# Substitutions in a nanobody against plasmid maintenance system killer protein

Target, bacterial plasmid maintenance system killer protein: MEVQYEHKKLKKLCTDEREMKKKRSDIAGKLRLRIKALETAKSVGELSTHDPLGEWHQLSADRDGQWAGKLSGNYRLVIRPHDATEPWNSVTVTVIEIDDYH

Starting nanobody, numbered sequentially along the chain: QWQLVESGGGLVQAGGSLRLSCTASGFTGIIVIMGWYRQTAGNEREWVALININLYPSYADSVKGRFTISRDNAKNTVYLQMNSLKPEDTAVYYCTAGVLRGDGRIDQYWGQGTPVTVSS

Structure prediction before any mutation:
């Protein structure tokens, strides 16, 4: 899929392995896998079979239209699919945050 | 020909429980997601609960803690256990299935709907 980022700092963290290991060594391996899955999947709906360890799922209504993939027991990668009508068929997503969901 | 066969709806008193089920058959492709939406008159269908092929559930805030979705992949069946029902849960409940095509697109299919009425 086409992968966009909410801001430059997040893009650097998610795409630069040195930055990822420097600032988020706790999740760097998982973050790389989740980003690779986003880049190589054909649609958001394919993520659950394409990257089964990512535990990809739609978030609750207060996070309307957002999806998450697992980074650790405490952190998740949050994305926004660009197709608001059929989010599963989105071919473009924006990575919006790394969320602490204790 | 594909089918989504729903059951378990009906009339129940507030605070009561119902269990919905839906069995998928005749689909060509991987059923990557199953679940339930509901609709009241004059409104759009709203998300209730979804569960993916890896058995990861997702819930709308309005039902979280009261409803439990589960899925039996061997039977292609999804269940919705609805506890602590409120009059606001009164709606037609629609089973849905998202089926992955070979091109990576997801086709969404809908059941005929199961009426649920919660009386006060």
């Amino acid at each position: 899929m086409e992968v966009q980022y909410e801001h430059k700092k997040l893009k650097k963290l998610c795409t630069d392995e040195r930055e990822m290991k420097k600032k988020r060594s706790d999740i760097a391996g998982k973050l790389r896998l989740r980003i690779k899955a986003l880049e190589t999947a054909k649609s958001v709906g394919e993520l659950s079979t394409h990257d089964p360890l990512g535990e990809w799922h739609q978030l609750s209504a207060d996070r309307d239209g957002q999806w998450a993939g697992k980074l650790s027991g405490n952190y998740r990668l949050v994305i926004r699919p660009h197709d608001a009508t059929e989010p599963w068929n989105s071919v473009t997503v924006t990575v919006i945050e790394i969320d602490d969901y204790h | 020909q594909w089918q989504l066969v729903e059951s378990g709806g009906g009339l129940v008193q507030a605070g009561g429980s119902l269990r919905l089920s839906c069995t998928a058959s005749g689909f060509t492709g991987i059923i990557v997601i199953m679940g339930w939406y509901r609709q009241t008159a004059g409104n759009e269908r709203e998300w209730v609960a979804l569960i993916n092929i890896n058995l990861y559930p997702s819930y709308a805030d309005s039902v979280k803690g009261r409803f439990t979705i589960s899925r039996d992949n061997a039977k292609n069946t999804v269940y919705l256990q609805m506890n602590s029902l409120k009059p606001e849960d009164t709606a037609v409940y629609y089973c849905t299935a998202g089926v992955l095509r070979g091109d990576g697109r997801i086709d969404q299919y809908w059941g005929q709907g199961t009426p649920v009425t919660v009386s006060s």

All structures and binding outcomes here are computed predictions, not measurements.

## Gly104 to Leu

Should Gly104 to Leu weaken binding relative to the starting design?

Prediction: Yes, weaker binding is anticipated. In CDR3, the Gly104 backbone hydrogen-bonds to target Ser43. The leucine variant has no reliable modelled pose, perhaps because this spot needs glycine's small size or flexibility.

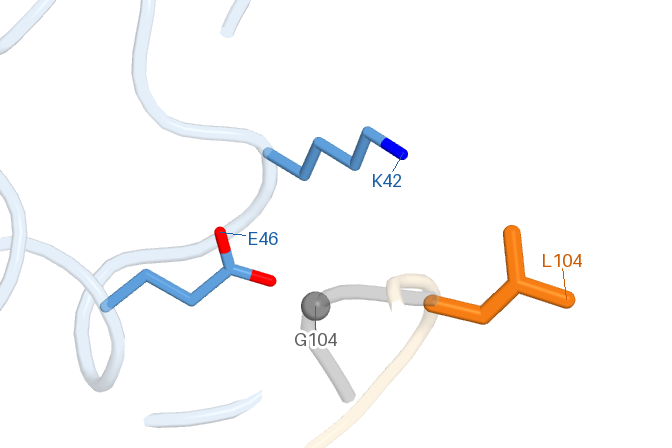
Gly104 to Leu near target Lys42 and Glu46, with the old residue gray, the new one orange and target residues blue. Dashes in these pictures mark polar contacts in a single prediction; the discussion ignores those that don't recur across predictions.

## Asn54 to Tyr, Ile106 to Leu

What would you expect from Asn54 to Tyr with Ile106 to Leu?

Prediction: Expect weaker binding than the start. Asn54 in CDR2 hydrogen-bonds to the target's Ser48 backbone and touches Pro52, while Ile106 in CDR3 rests against target Gly45 and Trp88. The variant cannot be placed confidently, and either substitution could be responsible.

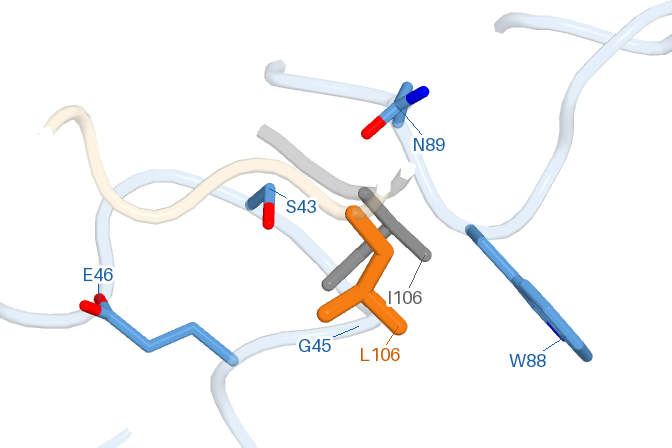
Ile106 to Leu near target Gly45, Trp88 and Asn89.

## Asn54 to Phe, Gly104 to Tyr

Would Asn54 to Phe with Gly104 to Tyr be a setback?

Prediction: Probably; modelled binding worsens. Aromatic rings replace two smaller residues that hydrogen-bond to the target. Crowding is plausible, but no dependable pose shows it.

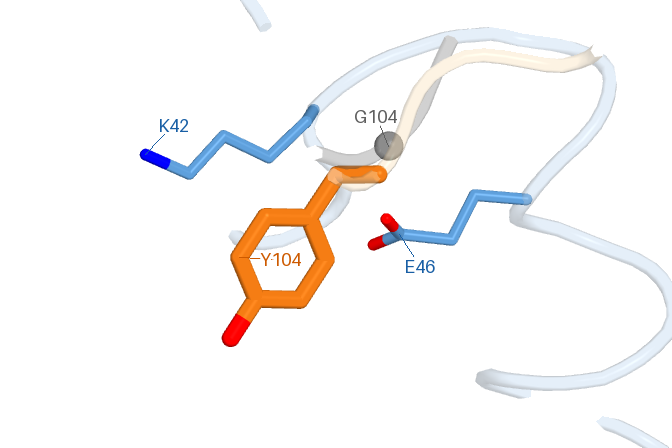
Gly104 to Tyr near target Lys42 and Glu46.

## Asn54 to Gly

Does Asn54 to Gly outperform the starting design?

Prediction: No, it is predicted to underperform, with no settled pose. Glycine removes the side chain that meets target Ser48 and Pro52, and may also loosen CDR2.

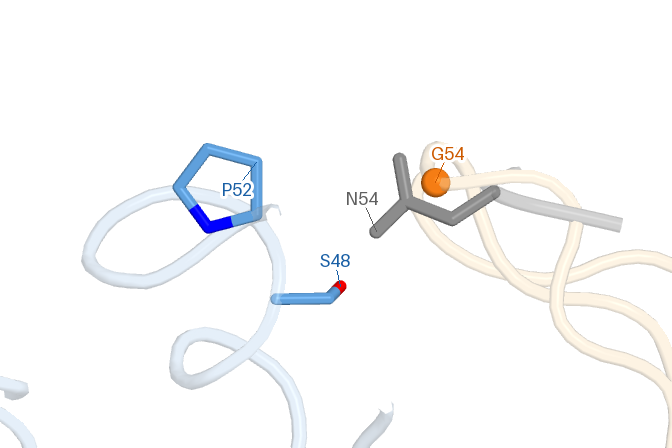
Asn54 to Gly near target Ser48 and Pro52.

## Ser58 to Val, Ile106 to Arg

Is binding enhanced by Ser58 to Val with Ile106 to Arg?

Prediction: No, computed binding is diminished. Ser58 in CDR2 hydrogen-bonds to the target's Gln58 backbone, and valine lacks its hydroxyl. Arginine brings charge where isoleucine lies against target Trp88. Either could hurt, and the new pose is uncertain.

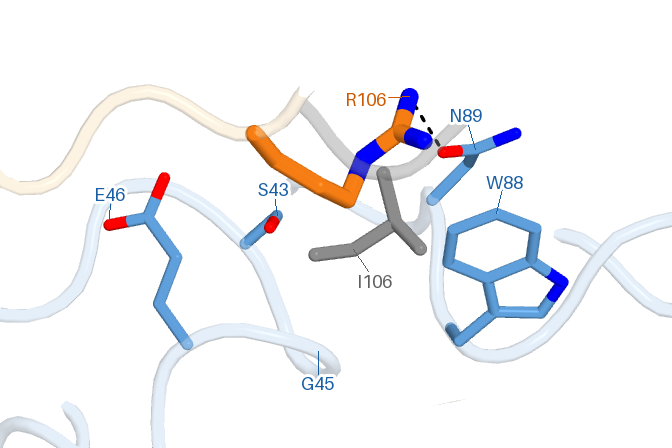
Ile106 to Arg near target Gly45, Trp88 and Asn89.

## Tyr56 to Phe, Ser58 to Arg

Should Tyr56 to Phe with Ser58 to Arg weaken binding?

Prediction: Yes, weaker binding is anticipated. Tyr56 in CDR2 lies against target Glu55 and His57. Phenylalanine keeps the ring, so the long, charged arginine is the more drastic change, though no trustworthy pose separates their effects.

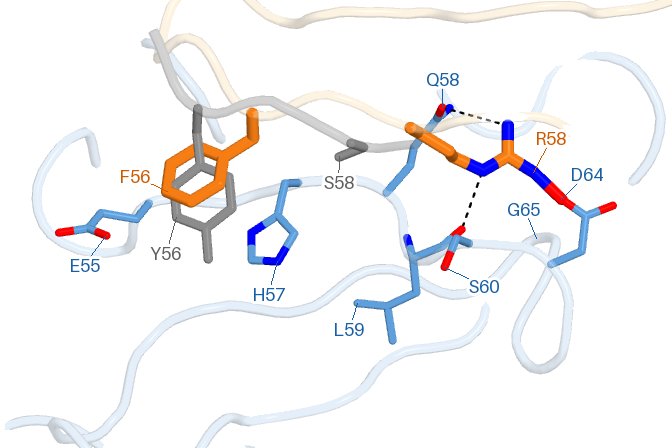
Tyr56 to Phe and Ser58 to Arg near target Glu55, His57 and Gln58.

## Val32 to Tyr, Tyr56 to Pro

What would you expect from Val32 to Tyr with Tyr56 to Pro?

Prediction: Expect weaker binding. Val32 in CDR1 grazes target Gly45, Ser48 and Thr49, where tyrosine may not fit. Proline removes the aromatic ring at 56 and constrains the backbone. The variant's placement is unresolved.

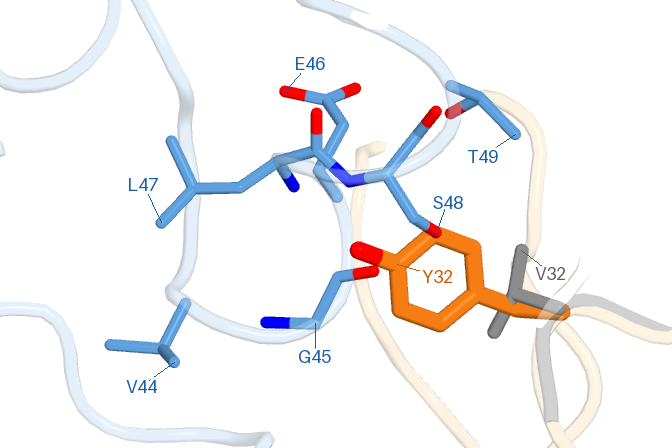
Val32 to Tyr, laid onto the earlier design's pose, near target Gly45, Ser48 and Thr49.

## Arg105 to Lys, Asp107 to His

Would Arg105 to Lys with Asp107 to His be a setback?

Prediction: Probably; modelled binding worsens, and the start remains the best design so far. In CDR3, Arg105 touches target Asn89, while Asp107 has no lasting target contact. No convincing pose emerges, and the contacts leave the cause unclear.

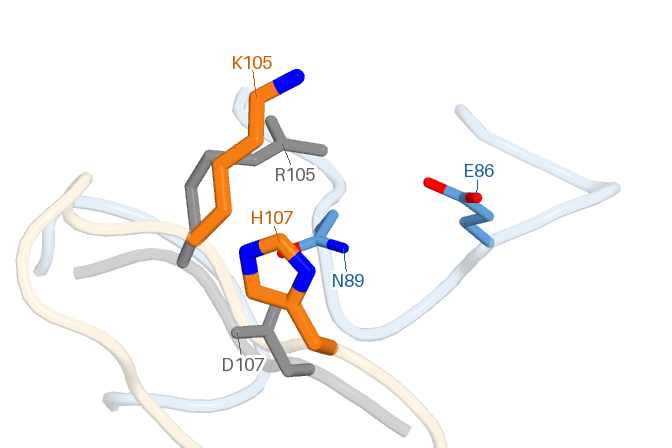
Arg105 to Lys and Asp107 to His near target Glu86 and Asn89.

## Ile33 to Met, Asn54 to Leu

Does Ile33 to Met with Asn54 to Leu outperform the starting design?

Prediction: Yes, by a large predicted margin, and both are carried forward. Met33 in CDR1 keeps isoleucine's contact with target Trp88. Leu54 trades a hydrogen bond and the Pro52 contact for packing against target Ser48 and Glu55. Binder Tyr56 and Lys64 gain hydrogen bonds to target Glu55 and Ser60 respectively, while binder Ser58 loses its bond. Better nonpolar fit may explain the gain, but neither substitution is isolated.

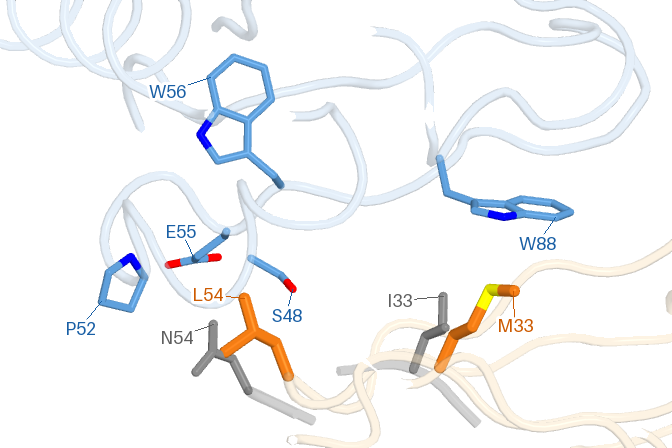
Ile33 to Met and Asn54 to Leu near target Ser48, Glu55 and Trp88.

## Val32 to Asn, Leu54 to Asn

Is binding enhanced by Val32 to Asn with Leu54 to Asn?

Prediction: No, computed binding is essentially unaltered, and neither is kept. Asn32 hydrogen-bonds to target Ser48 and the Gly45 backbone, while Asn54 exchanges leucine's packing for a bond to the target's Ser48 backbone. The effects may cancel, or Leu54 may matter less than Met33.

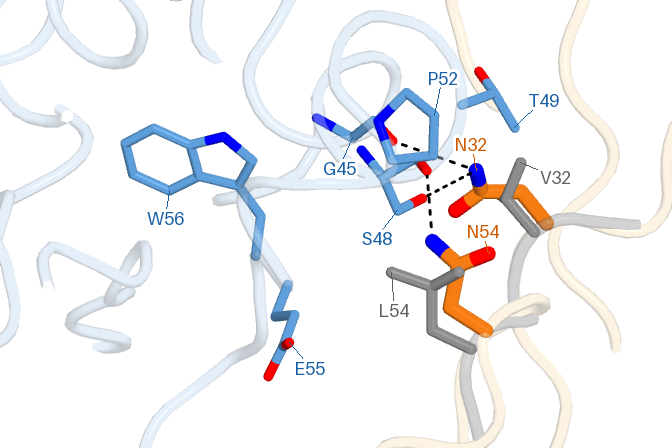
Val32 to Asn and Leu54 to Asn near target Gly45, Ser48 and Glu55.

## Ser58 to Thr, Arg105 to Tyr

Should Ser58 to Thr with Arg105 to Tyr weaken binding?

Prediction: No, better binding is anticipated, and both are kept. Thr58 settles against target Gln58, which serine only brushes in the preceding design. Tyr105 still meets target Asn89 but gives up arginine's salt bridge to Glu86. Packing from either residue may outweigh that loss.

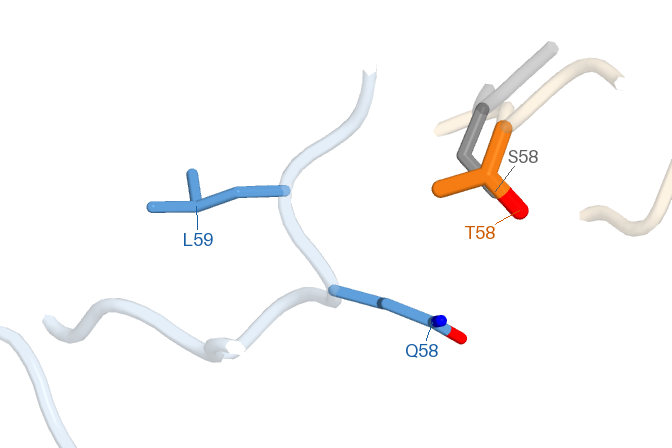
Ser58 to Thr near target Gln58 and Leu59.

## Tyr56 to Phe

What would you expect from Tyr56 to Phe alone?

Prediction: Expect stronger binding; Phe56 is kept. The ring stays against target Glu55 and His57, while the hydrogen bond to Glu55 disappears. That bond may not repay the cost of stripping water from the hydroxyl. This also casts suspicion on Arg58 in the earlier pairing, although the background differs.

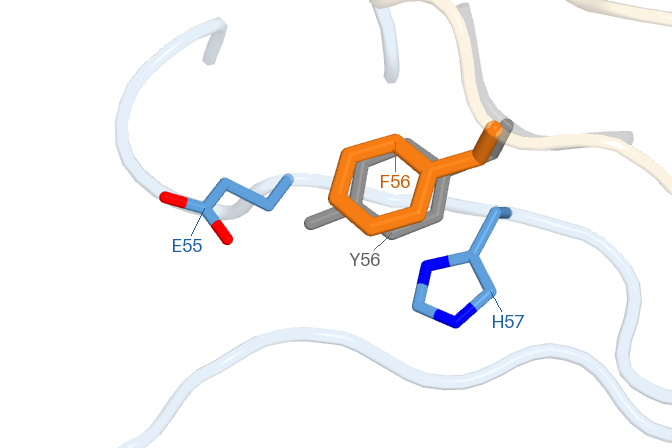
Tyr56 to Phe near target Glu55 and His57.

## Phe56 to Tyr, Ile106 to Leu

Would Phe56 to Tyr with Ile106 to Leu be a setback?

Prediction: Probably; modelled binding is far worse, with no reliable pose. The same sequence with Ile106 does have a defined pose, which implicates leucine beyond the cost of restoring Tyr56. Isoleucine's branching may better fit target Gly45 and Trp88.

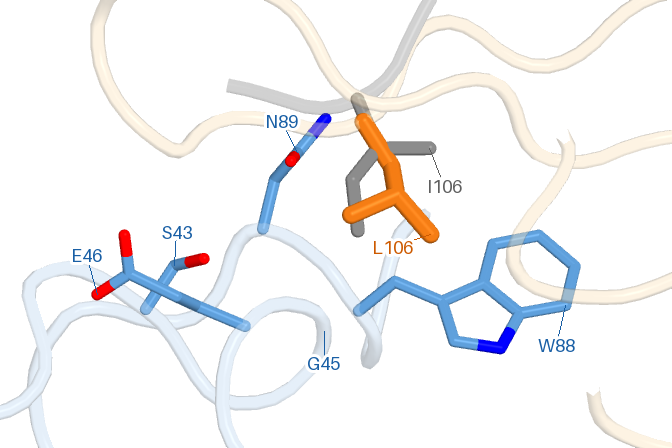
Ile106 to Leu beside target Gly45, Trp88 and Asn89.

## Gly102 to Glu, Asp103 to Pro

Does Gly102 to Glu with Asp103 to Pro outperform the best design so far?

Prediction: No, it is predicted to fall far short. In CDR3, Glu102 loses glycine's backbone hydrogen bond to target Lys42 and forms no salt bridge in return. Pro103 gains packing against Lys42, but binder Leu100 loses target Glu46, suggesting a distorted loop.

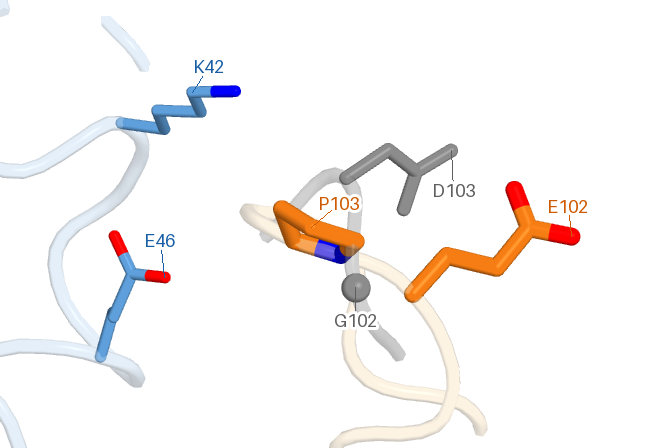
Gly102 to Glu and Asp103 to Pro near target Lys42 and Glu46.

## Asp103 to Pro, Gly104 to Tyr

Is binding enhanced by Asp103 to Pro with Gly104 to Tyr?

Prediction: No, computed binding is greatly diminished, and the pose is uncertain. The pair removes a charge near target Lys42 and may stiffen the backbone that bonds to target Ser43.

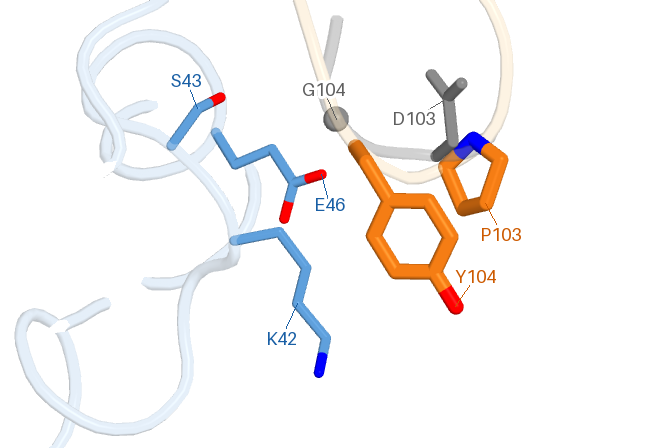
Asp103 to Pro and Gly104 to Tyr near target Lys42, Ser43 and Glu46.

## Asp103 to Asn

Should Asp103 to Asn weaken binding?

Prediction: Yes, far weaker binding is anticipated, so Asp103 stays. Both residues only skim target Lys42, and binder Leu54 even gains contact with target Pro52, so the contacts do not explain it. Longer-range attraction to the lysine may matter, consistent with both Pro103 variants.

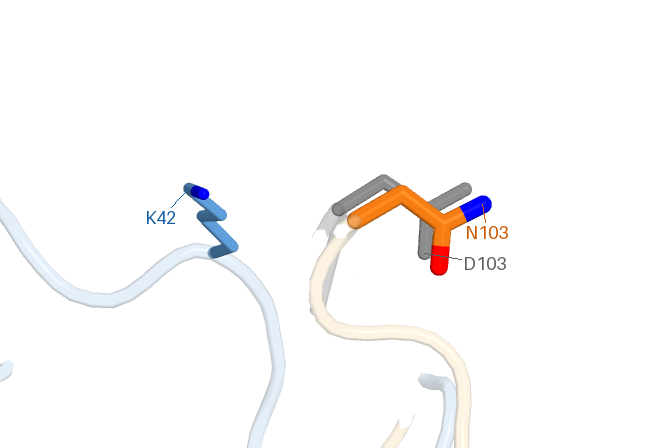
Asp103 to Asn near target Lys42.

## Val32 to Ala, Tyr59 to Gln

What would you expect from Val32 to Ala with Tyr59 to Gln?

Prediction: Expect stronger binding; both are kept. Ala32 loses valine's faint contacts, and Gln59 in CDR2 grazes target Ala61 as tyrosine does. Binder Ile30, Trp47 and Leu54 gain packing against target Thr49, Trp88 and Pro52 respectively. Either smaller side chain may let the binder settle closer.

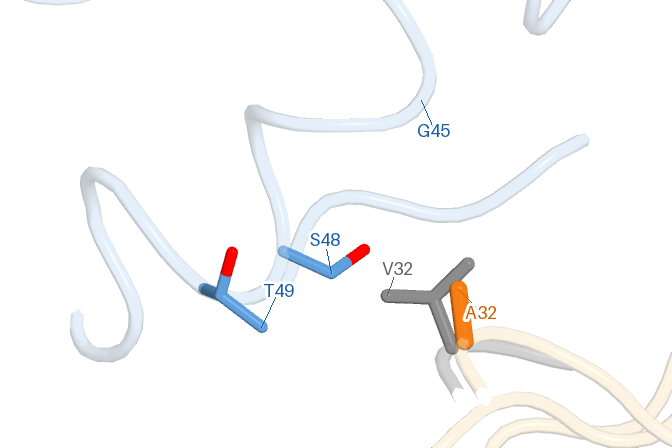
Val32 to Ala near target Gly45, Ser48 and Thr49.

## What this target wants

The overall best design, predicted to bind far better than the start, carries Ala32, Met33, Leu54, Phe56, Thr58, Gln59 and Tyr105.

Its sequence: QWQLVESGGGLVQAGGSLRLSCTASGFTGIIAMMGWYRQTAGNEREWVALINILLFPTQADSVKGRFTISRDNAKNTVYLQMNSLKPEDTAVYYCTAGVLRGDGYIDQYWGQGTPVTVSS

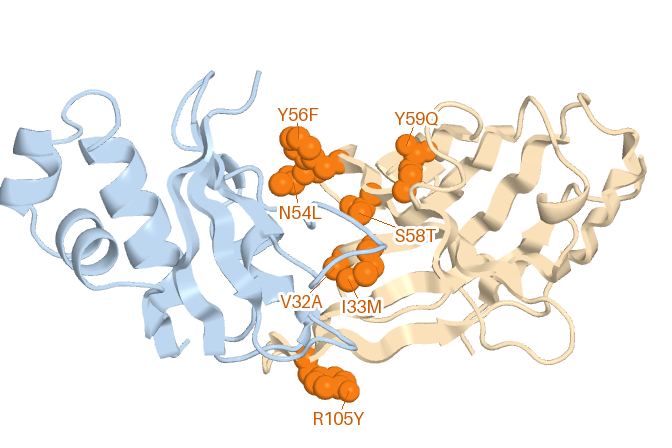
The final complex, with the target pale blue, the binder pale orange and side chains that differ from the start as orange spheres.

The predictions favor nonpolar packing around target Trp88, supplied by binder Met33, Ile106 and framework Trp47. In CDR2, they favor leucine at 54 against target Ser48, Pro52 and Glu55, a ring without a hydroxyl at 56 against target Glu55 and His57, and a small hydroxyl-bearing residue at 58 against target Gln58. Of the retained substitutions, only Phe56 is tested alone.

In CDR3, they favor keeping Asp103 between Gly102 and Gly104, whose backbones bond to target Lys42 and Ser43, with Tyr105 against target Asn89.

They disfavor bulk at binder position 104, loss of the charge at 103, replacement of Ile106, and glycine at 54. Aromatics at 32 or 54 and arginine at 58 also appear unfavorable, though only in paired substitutions.